Fitting a nanobody to a bacterial DUF4186 protein

How does a binder grip a helical surface where nonpolar side chains lie among charged ones and exposed backbone? It must cover the greasy patches without leaving polar groups stripped of water and unpaired. That is the problem posed by our target, a bacterial DUF4186 domain-containing protein.

The target sequence is: MDQLFAALAKSTFRGKFHLRAKDLHYLHTKGLPVMREHAADFVGKRLAGAVIANDGKQTPYAGHPVFVAQHATACCCRGCLQKWHGIAQGRLLSNEEQHYIVEVLMRWLNQELSRPSNQGRVRYE

The starting nanobody is: QVQLVESGGGVVQPGRSLRLSCAASGFTFSPIYWGWYRQAPGKQRELVASIHEGLGLINYADSVKGRFTISRDNSKNTMYLQMNSLKPEDTAVYYCATGLIGEVSGEFYWGQGTQVTVSS

The predicted pose of the binder on its target:
């Protein structure tokens, strides 16, 4: 996983995705445990299928912190999963593959929380 | 095996206080994220307060700011929620959630819940 995140950091396209104030607020309102539940649900419902209509277009670019994480980590479509994660298209994602994808998403979300520019927006005293 | 046990719930009048506890056992490493959630009948579960130990972040829902205080006792692997100035709107089942995140598994565990009822 460290090698993946090192490669993502070198990508201009993937490196441009960050949580904005609205996404960060939503993340803090829901908490990390609920974000994980949402991530698992999106992966299971939107990505796990063997044949997906409109593959490459099924993850919105905005509207949920997990969607941003999916684009930032190349977990947004089956084509990206094959290219970046070595997860073959044309078959159901296994439970282990779905768990791996969720772990990647949660790691990215936690890294975004640690960014100095984001910590000042949600600090409470 | 990981277990979370909530305690401290009860029936109280408006304006009174309660202190909830969440005792964690069975973790190989100390959890770094702790949260209190609540769920009223017919409503979605909502985050009340959280501690991210790794980042030093404490967060509260707007509806409880200034009334509730989240805290931890590392010597007992226990989290607390001090609930002051209780209102009928605080009536819910309160759940704790805790887990690891980052290079270790990002799994979270939930307690069974403790009922808090605020009524005249």
């Amino acid at each position: 996983m460290d090698q993946l995140f090192a490669a993502l950091a070198k990508s201009t396209f993937r490196g441009k995705f960050h949580l904005r104030a609205k996404d960060l607020h939503y993340l803090h309102t829901k908490g990390l445990p609920v974000m994980r539940e949402h991530a698992a649900d999106f992966v299971g419902k939107r990505l796990a299928g063997a044949v997906i209509a409109n593959d490459g277009k099924q993850t919105p670019y905005a509207g949920h912190p997990v969607f941003v994480a999916q684009h930032a980590t190349a977990c947004c479509c089956r084509g990206c999963l094959q290219k970046w994660h070595g997860i073959a298209q044309g078959r159901l994602l296994s439970n282990e593959e779905q768990h791996y994808i969720v772990e990647v998403l949660m790691r990215w979300l936690n890294q975004e929380l640690s960014r100095p520019s984001n910590q000042g927006r949600v600090r409470y005293e | 095996q990981v277990q979370l046990v909530e305690s401290g719930g009860g029936v109280v009048q408006p304006g009174r206080s309660l202190r909830l506890s969440c005792a964690a056992s069975g973790f190989t490493f100390s959890p770094i994220y702790w949260g209190w959630y609540r769920q009223a009948p017919g409503k979605q579960r909502e985050l009340v307060a959280s501690i991210h130990e790794g980042l030093g972040l404490i967060n509260y829902a707007d509806s409880v700011k200034g009334r509730f205080t989240i805290s931890r006792d590392n010597s007992k692997n226990t989290m607390y929620l001090q609930m002051n100035s209780l209102k009928p709107e605080d009536t819910a089942v309160y759940y704790c959630a805790t887990g690891l995140i980052g290079e270790v598994s990002g799994e979270f565990y939930w307690g069974q819940g403790t009922q808090v009822t605020v009524s005249s």

All structures here are modeled, so every effect on binding is a prediction, not a measurement. Numbering runs sequentially along each chain, not by an antibody scheme.

At the start, the nanobody gathers framework and loop residues around target L32 and P33, while its CDR2 loop reaches target N110, L113 and S114. Each trial alters the working design, the best so far, and is judged against it.

What happens when Y33F removes a hydroxyl from CDR1? Predicted affinity is far lower. Binder Y33 rests against target L32 and P33 and hydrogen-bonds to the L32 backbone, whereas the variant cannot be placed reliably. Phenylalanine keeps the ring, so the hydroxyl appears to matter.

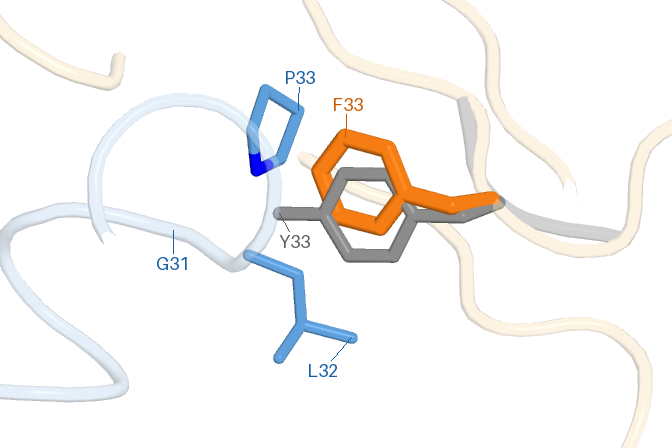
Y33F laid onto the earlier pose near target G31, L32 and P33, with the old side chain gray, the new one orange and target residues blue. Throughout, dashed lines are the polar contacts of just the one model drawn; the discussion ignores those that don't recur across predictions.

How do H52Y and L55H fare together in CDR2? They are predicted to be harmless but no real gain, and are not kept. Y52 preserves the hydrogen bond to target N110 and adds packing on L32 and L113. H55 still meets target L113 and S114, and hydrogen-bonds to Q119 and, through its backbone, R123. Extra contacts need not make a better design.

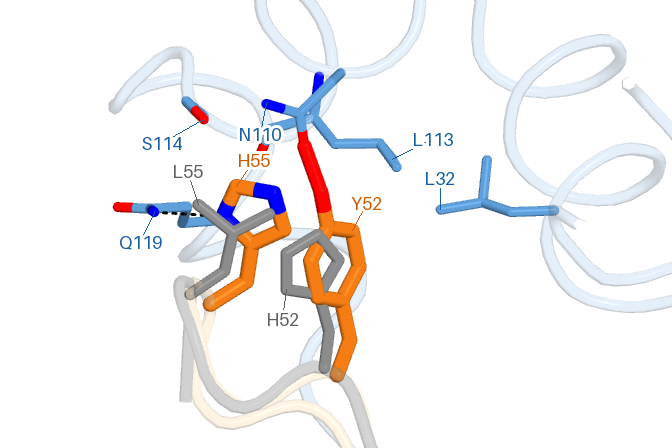
H52Y and L55H beside target L32, N110, L113, S114 and Q119.

What about two larger aromatics, Y33W and N59Y? This variant is far less likely to bind, by the model. The original residues hydrogen-bond to the target backbone, Y33 at L32 and CDR2's N59 at H28. No dependable complex emerges, and this trial cannot divide the blame.

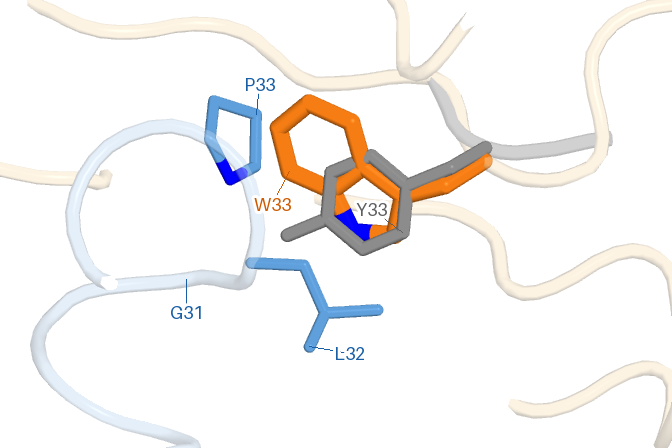
Y33W laid onto the earlier pose near target G31, L32 and P33.

Can leucine stand in for histidine, as H52L? The substitution is predicted to be very harmful, leaving the binding position uncertain. Leucine's side chain cannot make histidine's hydrogen bond to target N110, which plausibly explains why it fails where tyrosine is tolerated.

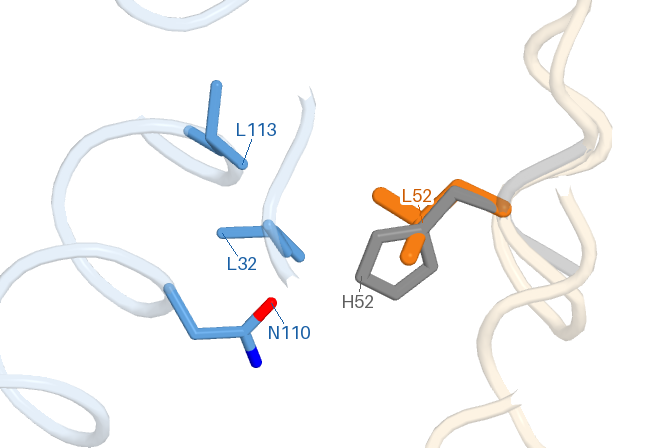
H52L laid onto the earlier pose near target L32, N110 and L113.

What does Y33W do alone? Predicted affinity is again far lower, with no trustworthy pose, so the damage does not require N59Y. The bulkier indole probably cannot reproduce tyrosine's fit against target L32 and P33.

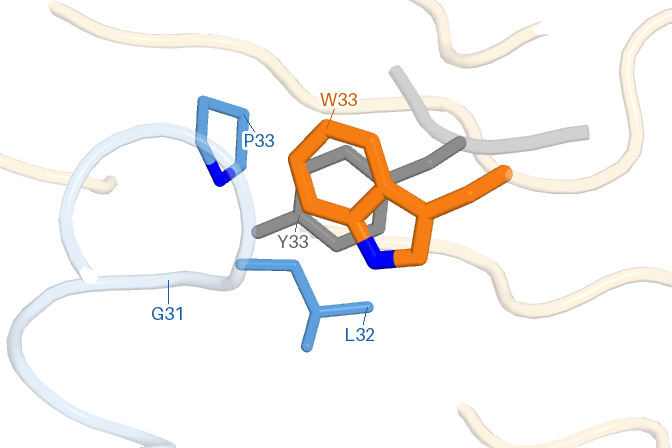
Y33W beside target G31, L32 and P33.

In CDR3, what follows from S105Y? Predicted affinity is higher, and Y105 enters the working design. Serine only grazes target E103, while tyrosine lies against target R107, and a broad ring may well suit arginine's long, flat-ended side chain. Elsewhere, binder I101 loses its packing on target L32 and N110, and binder E103 no longer sits near the like charge of target D2.

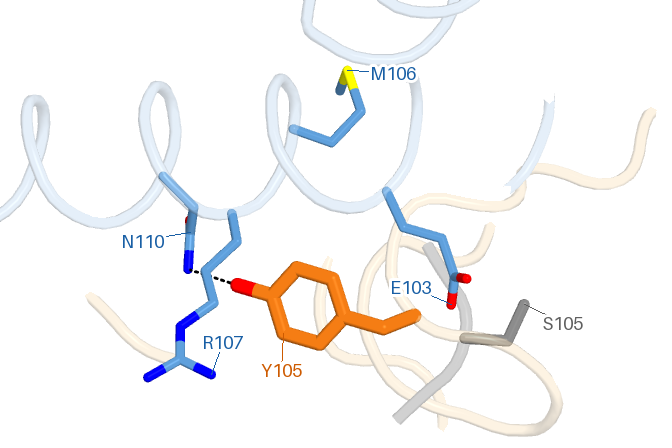
S105Y beside target E103, M106, R107 and N110.

With Y105 in place, how does the flexible side chain of H52M do? By the model, the variant is much less likely to bind, and it finds no convincing pose. Like leucine, methionine is a poor hydrogen-bond partner for target N110, which suggests the same cause.

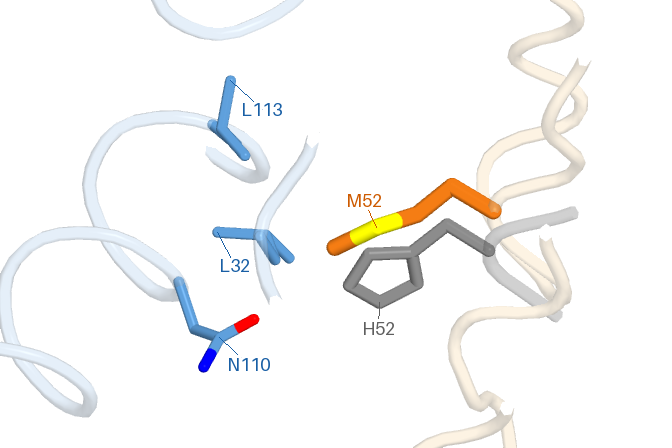
H52M beside target L32, N110 and L113.

What if CDR3 takes I101L and F108W? The pair is predicted to be very harmful, and the complex becomes uncertain. Binder I101 has no stable contact by now, but F108 sits against target L32, P33 and R36. Crowding by tryptophan is a reasonable guess, though neither substitution is tested alone.

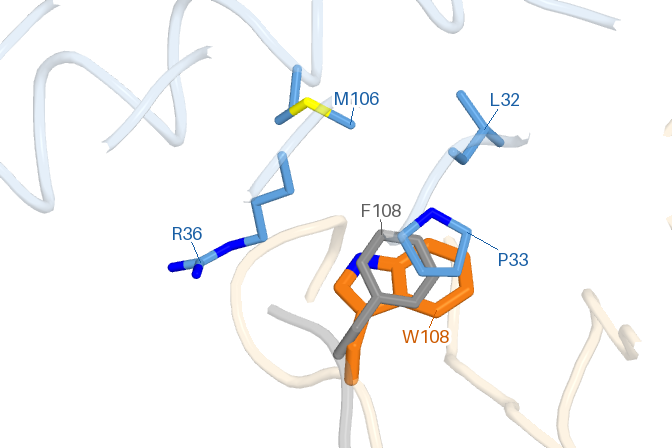
F108W beside target L32, P33, R36 and M106.

How does Y33F behave alongside L57S in CDR2? Predicted affinity is far lower, with no reliable placement. Binder L57 merely brushes target H28, while Y33F again removes the hydrogen bond to the target L32 backbone. Given its earlier showing, Y33F could account for the loss.

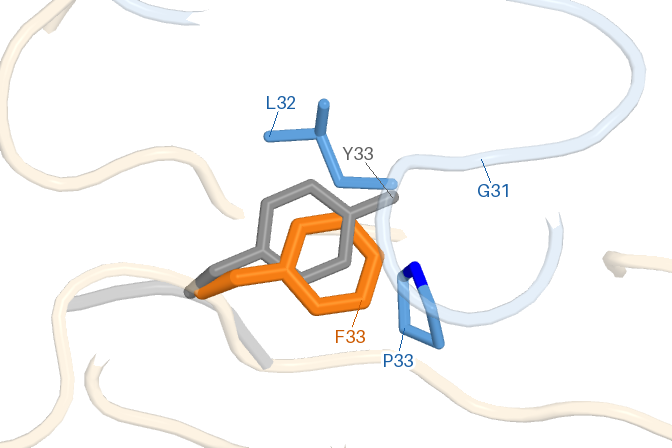
Y33F laid onto the earlier pose near target G31, L32 and P33.

What comes of V104R and G106I, on either side of binder Y105? The design is far less likely to bind, by the model, which settles on no clear pose. V104 lightly touches target E103, and G106 lies close to target R36 and M106. Arginine might pair with that glutamate in principle, but added bulk or lost glycine flexibility may distort the loop.

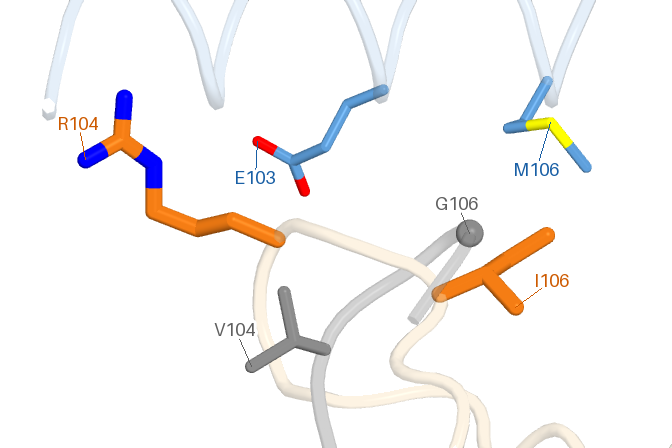
V104R and G106I laid onto the earlier pose near target E103 and M106.

And removing a side chain, with V104G? Predicted affinity is lower. A glancing contact with target E103 becomes a backbone hydrogen bond, and binder I101 regains its packing on target L32 and N110. These gains do not explain the decline; a floppier loop might.

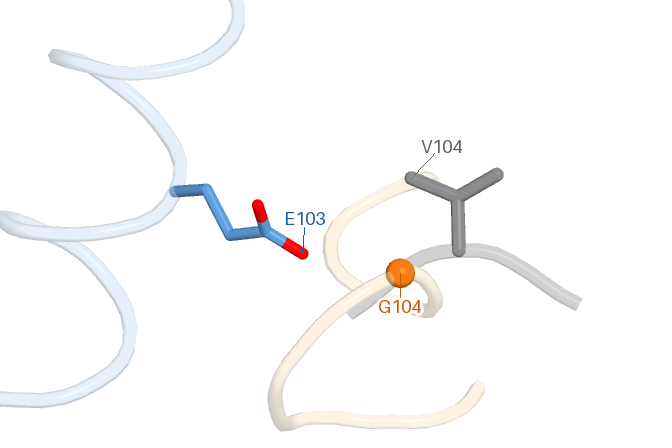
V104G beside target E103.

What happens when Y33A and L57S shrink two side chains? Together they are predicted to be very harmful. The nanobody adopts a different pose, with A33 against target G86 and S57 just reaching target E97. Losing the ring that covers target L32 and P33 probably removes an anchor.

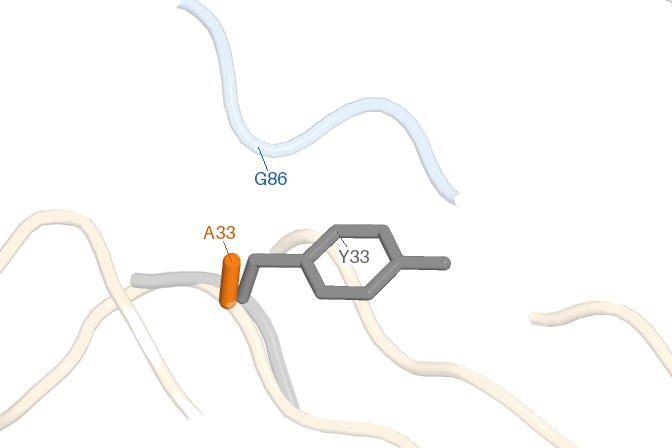
Y33A near target G86, with the old binder laid onto the new pose.

How about I32M in CDR1 with L55Q in CDR2? The pair is predicted to be helpful, and both join the working design. Neither residue at binder position 32 holds a steady contact, and Q55 meets target L113 and S114 as leucine does. The contacts offer no explanation. Binder Y33 even loses its hydrogen bond to target L32 here, so that bond may not be the whole of tyrosine's value.

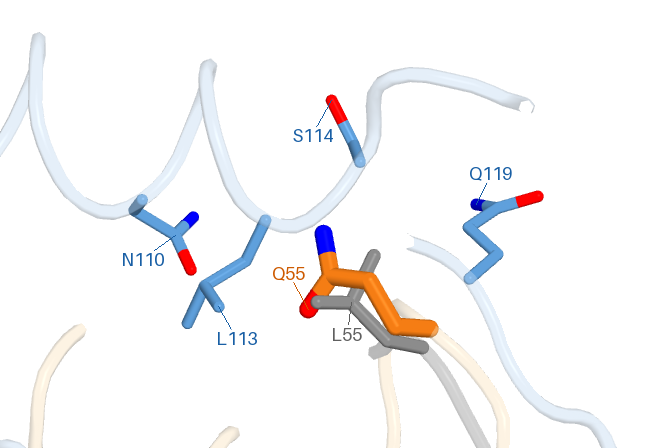
L55Q beside target N110, L113, S114 and Q119.

What does H52L do when paired with I58F in CDR2? Predicted affinity is far lower. L52 leans on target L113 but gives up the hydrogen bond to N110, and position 58, previously without steady contact, only skims target V122 and Y124. Binder K65 gains a salt bridge to target E125, while binder L100 and Y105 lose packing on target L32 and E103, respectively. The result agrees with H52L alone.

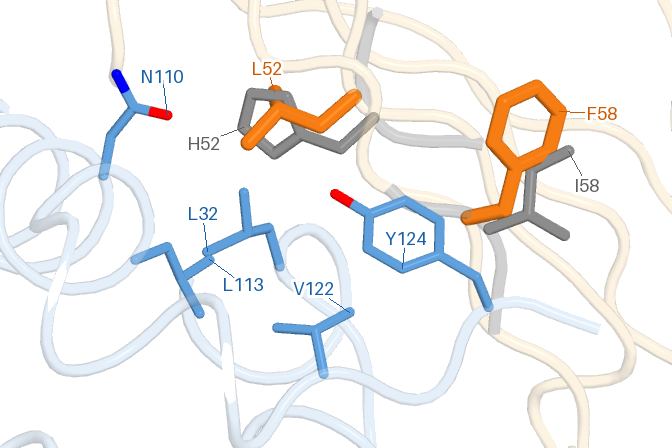
H52L and I58F beside target L32, N110, L113, V122 and Y124.

What is the effect of trading an amide for a branched hydrocarbon, Q55I? The design is more likely to bind, by the model, and I55 is carried forward. Both residues touch target L113 and S114. Isoleucine may simply fit them better, since hydrophobicity alone is a doubtful explanation when leucine gives way to glutamine in an improved variant.

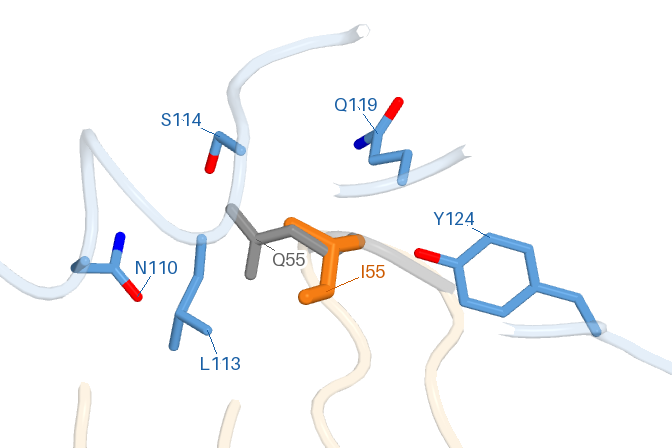
Q55I beside target N110, L113, S114, Q119 and Y124.

How does CDR3 respond to the polar pair G106K and F108Q? They are predicted to be very harmful, and no credible pose remains. In the working design, the G106 backbone hydrogen-bonds to target R36 and E103, and F108 covers target L32, P33, R36 and M106. Lysine may obstruct that close approach, and glutamine removes the aromatic surface; either could be responsible.

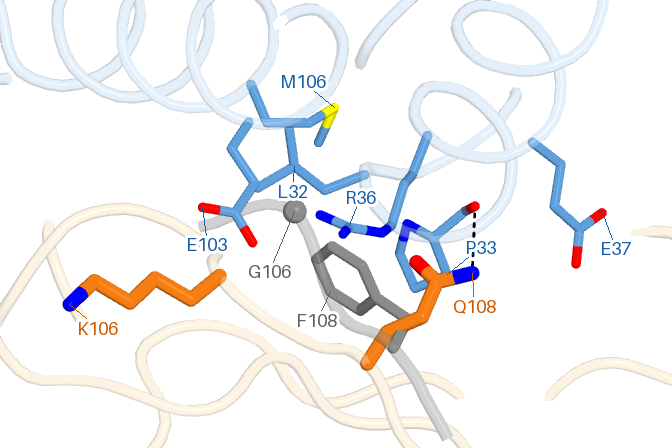
G106K and F108Q beside target L32, P33, R36, E37, E103 and M106.

The best design overall carries I32M, L55I and S105Y relative to the start. Its predicted affinity is far higher, and its interface is modeled with confidence.

Its sequence is: QVQLVESGGGVVQPGRSLRLSCAASGFTFSPMYWGWYRQAPGKQRELVASIHEGIGLINYADSVKGRFTISRDNSKNTMYLQMNSLKPEDTAVYYCATGLIGEVYGEFYWGQGTQVTVSS

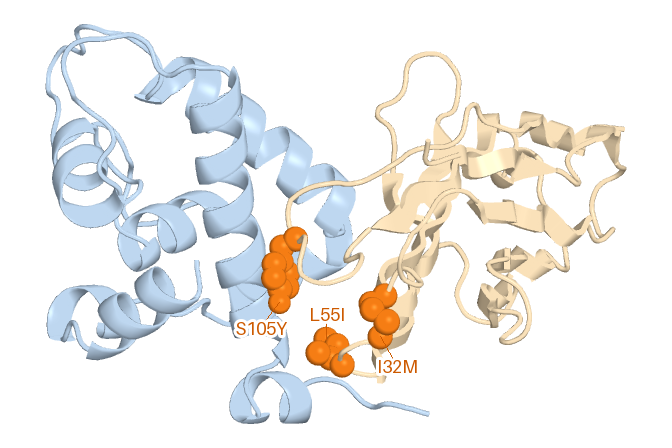
The whole final complex, with the target pale blue, the binder pale orange and side chains that differ from the start as orange spheres.

So what does this target want from a binder? The predictions favor binder Y33 and F108 over target L32 and P33, supported by Y37, A97, L100 and W110, with Y33, Y37 and N59 hydrogen-bonding to the target backbone. At binder position 52 they favor a hydrogen-bond partner for target N110, either histidine or perhaps tyrosine. They also favor isoleucine at 55 against target L113 and S114, and tyrosine at 105 along target E103, M106, R107 and N110. The separate worth of binder M32 is unknown.

The predictions argue against replacing binder Y33, even with another aromatic, against leucine or methionine at 52, and against glycine at 104. They also favor keeping binder G106 and F108, though that evidence comes only from paired substitutions.